Client: The target is a bacterial MqsA family antitoxin from a type II toxin-antitoxin system.

Target sequence: MKCVICKQGQTHSGMTSVILERGKTTVVIKDVPAEVCENCGEYYLSEEVTEKVQELAEQAVRHGVEIEVLRYAA

Starting antibody Fv, numbered sequentially along each chain: VH: EVQLVQSGAEVKKPGASVKVSCKASGYYISLSPTHWVRQAPGQGLEWIGGILARNDRTIYRRKFQGRVTMTADTSTSTVYMELSSLRSEDTAVYYCARFHGFHFDYWGQGTLVTVSS VL: DVQVTQSPSSLSASVGDRVTITCRSSQSLLLDDGKNLLSWYLHKPGKAPQLLIYEASNRASGVPDRFSGSGSGTDFTLTISSLQPEDFATYYCMQGYTSELTFGQGTKVEIK

This is the structural model for those sequences.
Amino acid sequence: MKCVICKQGQTHSGMTSVILERGKTTVVIKDVPAEVCENCGEYYLSEEVTEKVQELAEQAVRHGVEIEVLRYAA
Amino acid sequence: EVQLVQSGAEVKKPGASVKVSCKASGYYISLSPTHWVRQAPGQGLEWIGGILARNDRTIYRRKFQGRVTMTADTSTSTVYMELSSLRSEDTAVYYCARFHGFHFDYWGQGTLVTVSS
Amino acid sequence: DVQVTQSPSSLSASVGDRVTITCRSSQSLLLDDGKNLLSWYLHKPGKAPQLLIYEASNRASGVPDRFSGSGSGTDFTLTISSLQPEDFATYYCMQGYTSELTFGQGTKVEIK
């Protein structure tokens, strides 16, 4: 799709790291499927991927640590 | 469930600034932009701008450029909009809304800002 | 800037009437994947706006099936098949295609 942010590039299927924060906890989720802009690098997640990423982040937050790193696919 | 809860009504004098908060729950503000829309009395909906919290990327309607600042605190899941150099024409109800799939699917309850001399 | 213009600006109708509101964009809102980035909102005084239709024709969750959207490119229509008393409101279209988002001027629907 046309990148909405930079308006110069097309997005293509790729992988990105997603960083989410809640309170004191930072969650890094690696290898998340995304549409990635070829020009500016902005990423766009599907609704399904967004739901899973948010679920993984909520589980990690419940662990009560300051940082947790995990991969999208188990 | 997605919910956006805004700070309370404000009364300001011309030339002052106002800062409105929008606390999000049920999603992460780093994954979806938060936008601000206002409605002045007797007027339609007017888009102000938006922020994507993960990189602090902002986009402001040109009309507001230089008077509006949007910020975010990801740890508290809160977005802020500050409007400076207030005029009587800025009297409006200000809404935050989640931008998802190129539309606004969830809206805050609104914050009345009254600018009067 | 992309302009979106609604017609009519206001209308009066009776309960049970079919109501049609149009939205015309100054440029195409059609993406390469076939999606039209136009949405419709209902707004009542004292309440937050409510999403009715996204991507021109998809009904948002919880929206009654009497609301439907159609159109593509530059011309779009919101239809209320059988107007109910709670449908008294102002309706807005919005284009989501450009980074500066634009609302139509609104259509006020009054119940006779």

Consultant: All the structures and binding outcomes we discuss are a model's predictions, not measurements.

Client: What does VH Y27M do in CDR-H1, where the tyrosine's backbone hydrogen-bonds to target R22?

Consultant: It is predicted to be harmless but no help, so the start remains our template, the best design so far. Methionine keeps the bond, which presumably needs no particular side chain.

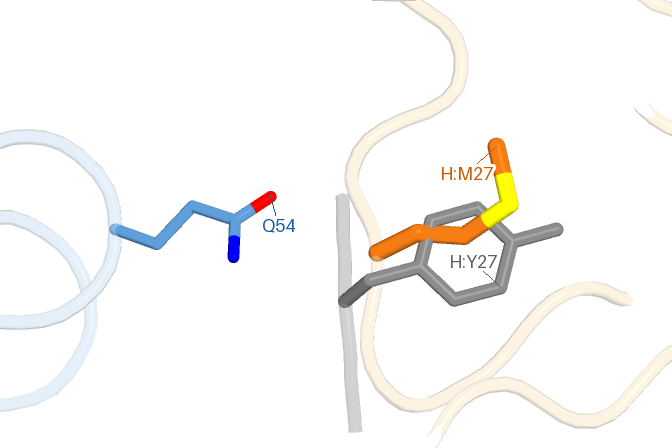
VH Y27M near target Q54, with the old side chain gray, the new one orange and the target blue. These views use one predicted model apiece and draw its polar contacts as dashes; the text goes by what most predictions agree on, which may be fewer bonds.

Client: VH Y28 lies against target L20, R22, Q54, A57 and E58, hydrogen-bonding to E58 and, through its backbone, Q54. What about Y28R?

Consultant: That substitution is expected to hurt badly. No reliable pose emerges, but arginine may fit the ring's site poorly and repel target R22.

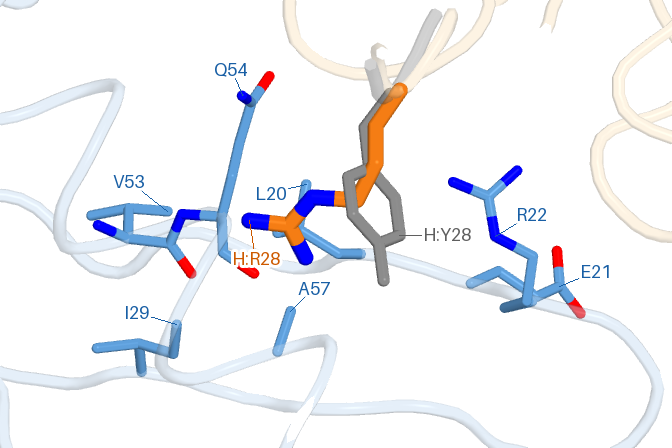
VH Y28R laid onto the template's pose, near target L20, R22, Q54 and A57.

Client: And VH N55S in CDR-H2, where asparagine hydrogen-bonds to target E42?

Consultant: It scores above the template and replaces it. Serine only grazes E42, while backbone hydrogen bonds appear from VH S75 to target E21 and VL T98 to target K7. The smaller residue may let the antibody settle differently.

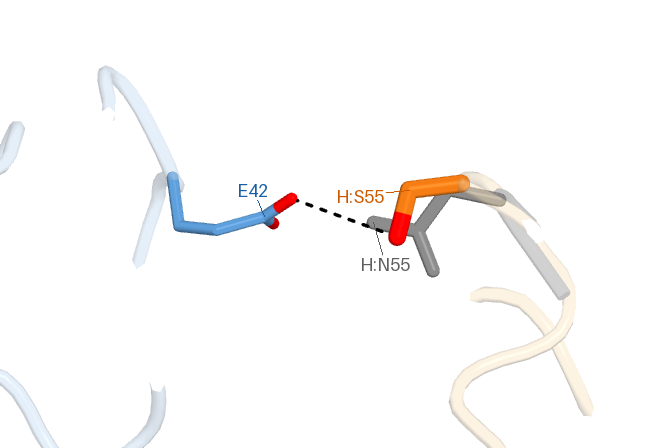
VH N55S beside target E42.

Client: How about VH L31V in CDR-H1 with VH F99I and H100L in CDR-H3? On the target, the leucine contacts L20 and Q54, the phenylalanine meets V4, and the histidine brushes E47.

Consultant: Together they are predicted to be very harmful. The model cannot place this antibody with confidence, so contacts cannot tell us which substitution is responsible.

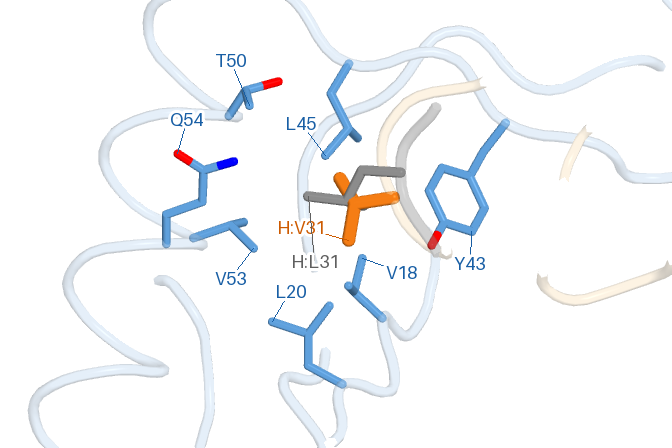
VH L31V among target residues including L20, T50 and Q54.

Client: Take VH S32Y and F99Q with VL Y97D. The CDR-H1 serine has no lasting contact, the phenylalanine rests on target V4, and the CDR-L3 tyrosine skims target K7.

Consultant: This design scores far above the template and takes its place. VH Y32 reaches target T50, VH Q99 stays against V4, and VL D97 forms a salt bridge and backbone hydrogen bond with target K2. Added packing and charge pairing may both contribute, but their effects aren't separated here.

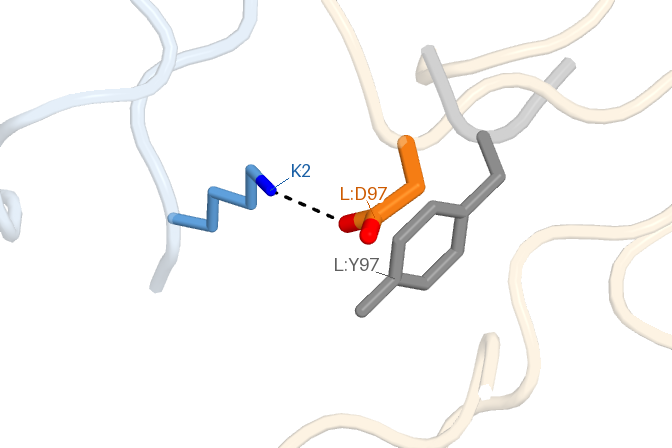
VL Y97D beside target K2.

Client: What of VH Y32Q, P33E and R54Y? The tyrosine touches target T50 and the proline I5. The CDR-H2 arginine salt-bridges target E42, lies against Y43 and bonds to its backbone.

Consultant: The combination is expected to hurt. VH Q32 loses T50, VH E33 hardly reaches target V4 and I5, and VH Y54 trades the salt bridge for a hydrogen bond. Lost packing, lost charge pairing or an acid beside hydrophobic residues could each be costly.

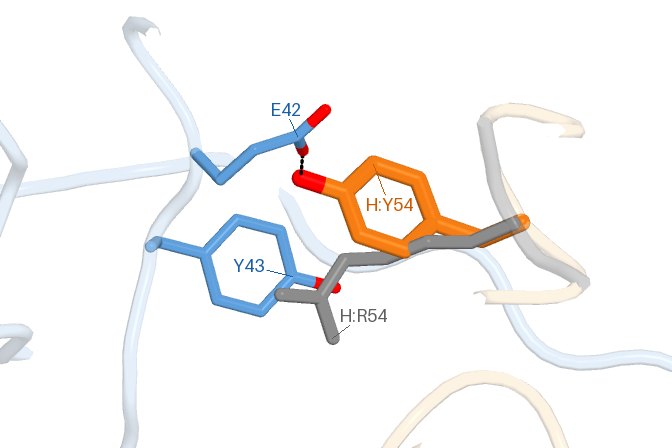
VH R54Y with target E42 and Y43.

Client: Suppose we take VH Y28L. The tyrosine now spans target L20, E21, R22, Q54, A57 and E58.

Consultant: That scores far below the template. Leucine retains L20, R22 and Q54 but loses the others, and VH Y27 and L31 lose contacts too. Hydrophobicity alone seems insufficient without tyrosine's reach and hydroxyl.

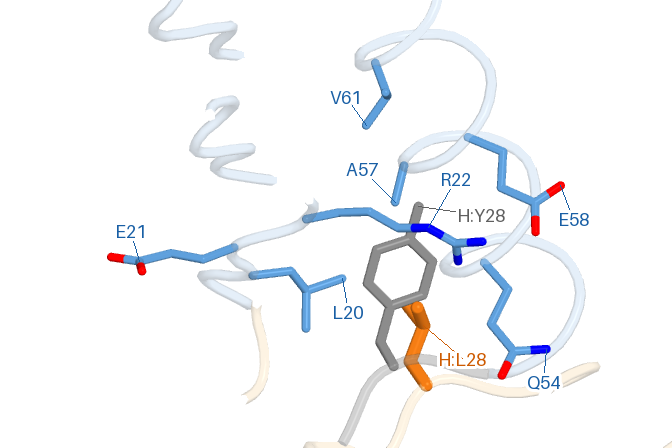
VH Y28L near target L20, R22, Q54, A57 and E58.

Client: In CDR-H2, what happens with VH L52R, R54Y and R57E? All three original residues contact target E42, and they also touch I5, Y43 and C40, respectively.

Consultant: The set is predicted to be very harmful. VH R52 gains a salt bridge to E42, but VH Y54 cannot keep one, and VH E57 puts a negative charge near that same glutamate. Repulsion and the loss of the original arginines probably outweigh the gain.

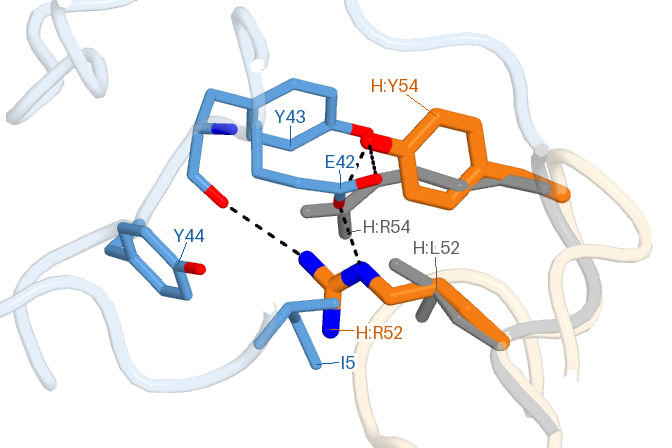
VH L52R and R54Y with target I5, E42, Y43 and Y44.

Client: And VL L101D in CDR-L3, where leucine makes only glancing contact with target K7?

Consultant: It is expected to help, and this design becomes the template. Aspartate salt-bridges K7, plausibly a better partner for lysine than a nonpolar side chain. VH Q99 also gains a bond to target V4's backbone, and VL L37 meets target K2.

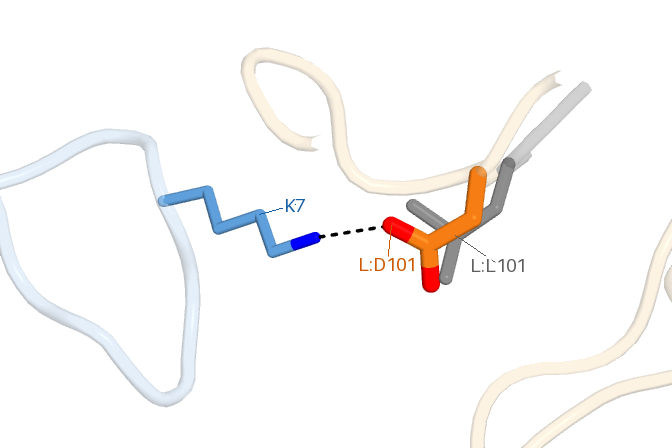
VL L101D beside target K7.

Client: VH F102 in CDR-H3 nestles against target K2, C3, V4 and K7. How does F102V fare?

Consultant: It scores far below the template. Valine keeps only V4, and both neighboring contacts just gained disappear. It is probably too small to cover this loop.

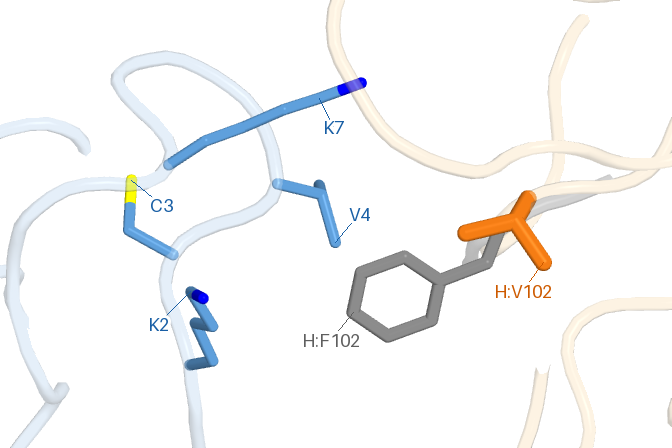
VH F102V with target K2, C3, V4 and K7.

Client: Consider VH Y27T, R54F and G101M. The tyrosine and the CDR-H3 glycine bond through their backbones to target R22 and Y44, respectively, while the arginine holds E42 and Y43.

Consultant: This design is predicted to be harmful. Both backbone bonds survive, VH T27 adds a bond to target Q54, and VH M101 touches target M1, V4 and Y44. However, VH F54 keeps only its packing against Y43, so losing arginine's polar contacts may outweigh those additions.

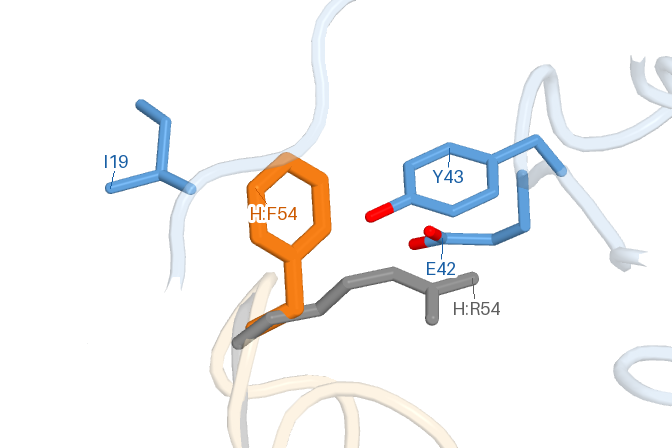
VH R54F with target I19, E42 and Y43.

Client: What about VH A53S with VL D32S and D97Y? The first two, in CDR-H2 and CDR-L1, lack stable contacts, while VL D97 pairs with target K2.

Consultant: They score about level with the template, which stays. Neither serine engages the target, and VL Y97 keeps the backbone bond without the salt bridge. That bridge may be dispensable, although new bonds from VH S30 to target I19 and VL S99 to target Q8 could compensate.

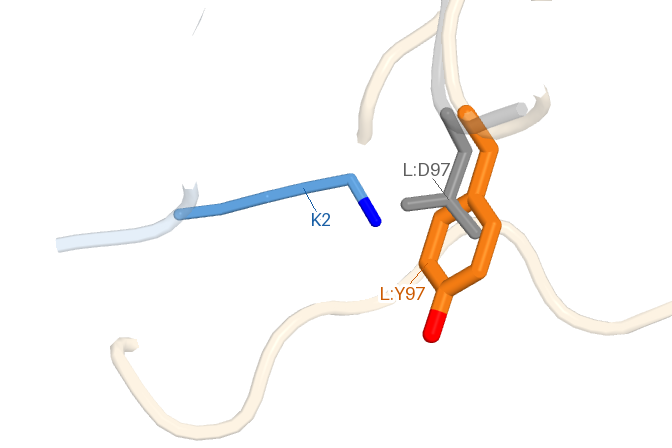
VL D97Y beside target K2.

Client: How does VH Y28D do, replacing the ring between the target's L20 to R22 strand and its Q54 to E58 helix segment?

Consultant: It is expected to hurt. Aspartate salt-bridges R22 and keeps L20 and the backbone bond to Q54, but loses A57 and E58. Two framework contacts also go. The bridge may soften the loss compared with leucine or arginine, but apparently cannot replace the ring.

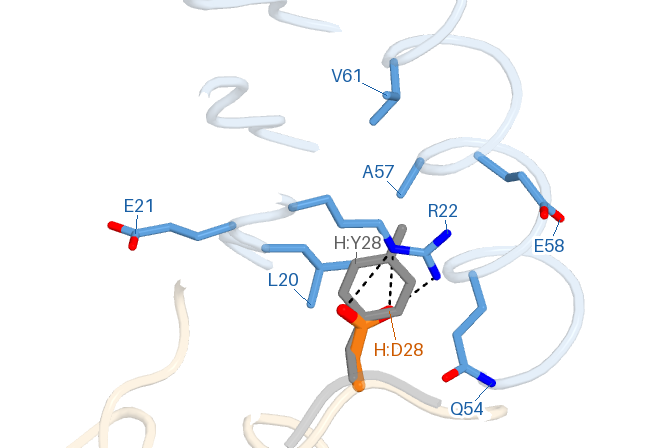
VH Y28D near target L20, R22, Q54, A57 and E58.

Client: And VH L52Y, where leucine sits against target I5 and E42?

Consultant: That design scores below the template. Tyrosine keeps both contacts and bonds to target Y43's backbone, while VH T74 loses its packing against target E21. The contacts don't clearly explain the result.

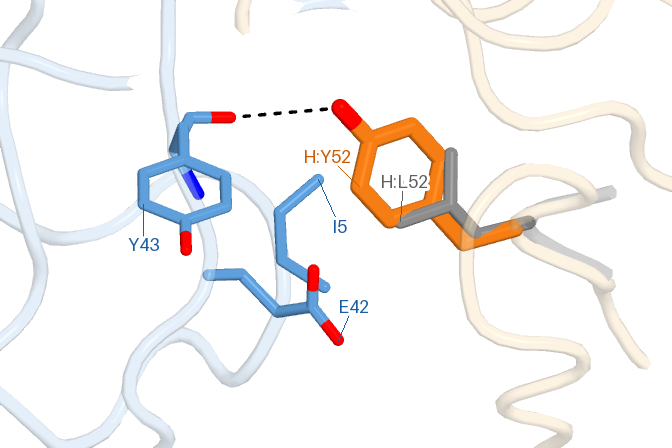
VH L52Y with target I5, E42 and Y43.

Client: What does VL D32S do alone? The aspartate has no persistent target contact.

Consultant: The substitution is predicted to be harmless, and the template is unchanged. Serine makes no steady contact either, suggesting this position matters little.

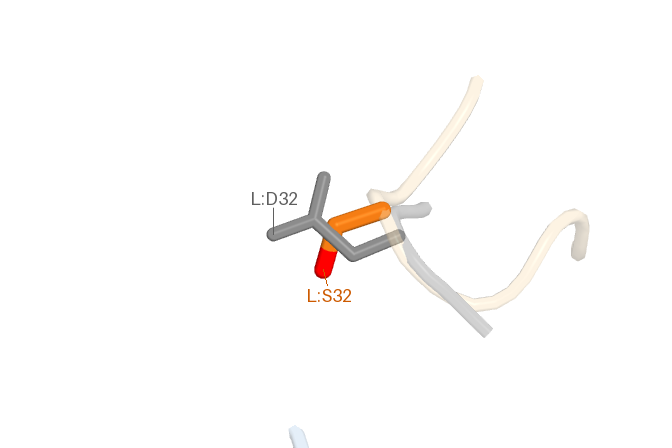
VL D32S, with no target residue close enough to show.

Client: How about VH F102Y, adding a hydroxyl to the ring against target K2, C3, V4 and K7?

Consultant: It is expected to hurt, though less than valine. Tyrosine bonds to K2's backbone but packs only against V4, and VL L37 loses K2. Accommodating the hydroxyl may shift the ring.

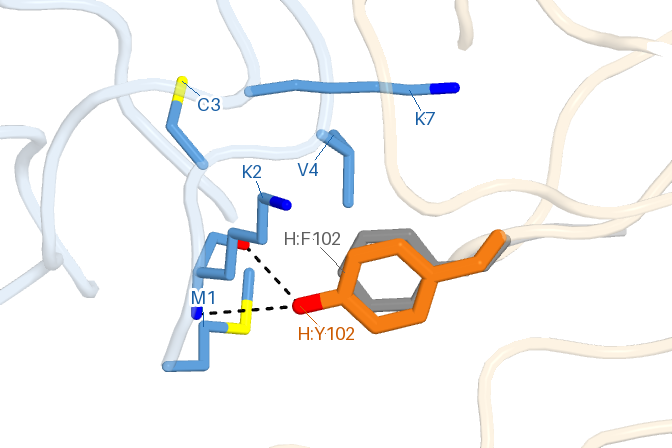
VH F102Y with target M1, K2, C3, V4 and K7.

Client: Which design is best overall?

Consultant: The one carrying VH S32Y, N55S and F99Q with VL Y97D and L101D. It scores far above the start and has a confidently predicted interface.

Its sequence: VH: EVQLVQSGAEVKKPGASVKVSCKASGYYISLYPTHWVRQAPGQGLEWIGGILARSDRTIYRRKFQGRVTMTADTSTSTVYMELSSLRSEDTAVYYCARQHGFHFDYWGQGTLVTVSS VL: DVQVTQSPSSLSASVGDRVTITCRSSQSLLLDDGKNLLSWYLHKPGKAPQLLIYEASNRASGVPDRFSGSGSGTDFTLTISSLQPEDFATYYCMQGDTSEDTFGQGTKVEIK

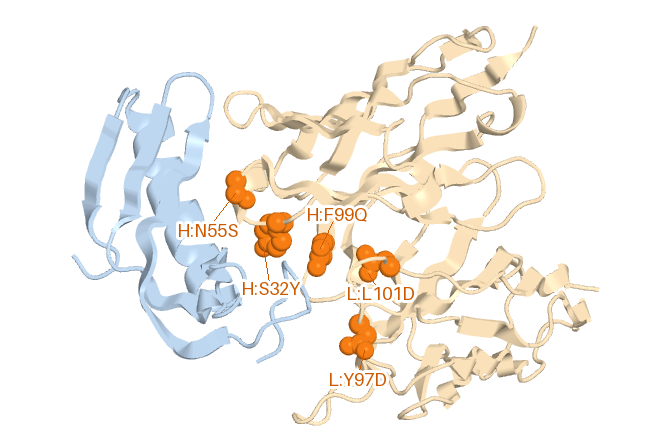
The final complex, with the target pale blue, the binder pale orange and side chains that differ from the start as orange spheres.

Client: So what does this target want from a binder?

Consultant: The predictions favor two aromatic anchors: tyrosine at VH 28, spanning the target's strand and helix, and phenylalanine at VH 102, covering its K2 to K7 loop. They also favor aspartate at VL 101 opposite target K7, a small serine at VH 55, and leucine over tyrosine at VH 52.

Combined substitutions suggest, less firmly, keeping arginines at VH 54 and 57 around target E42 and the packing of VH L31, Y32 and P33. VH 27, VL 32 and perhaps VL 97 look more tolerant. Avoid shrinking either anchor, adding a hydroxyl at VH 102, or placing an acid beside target E42.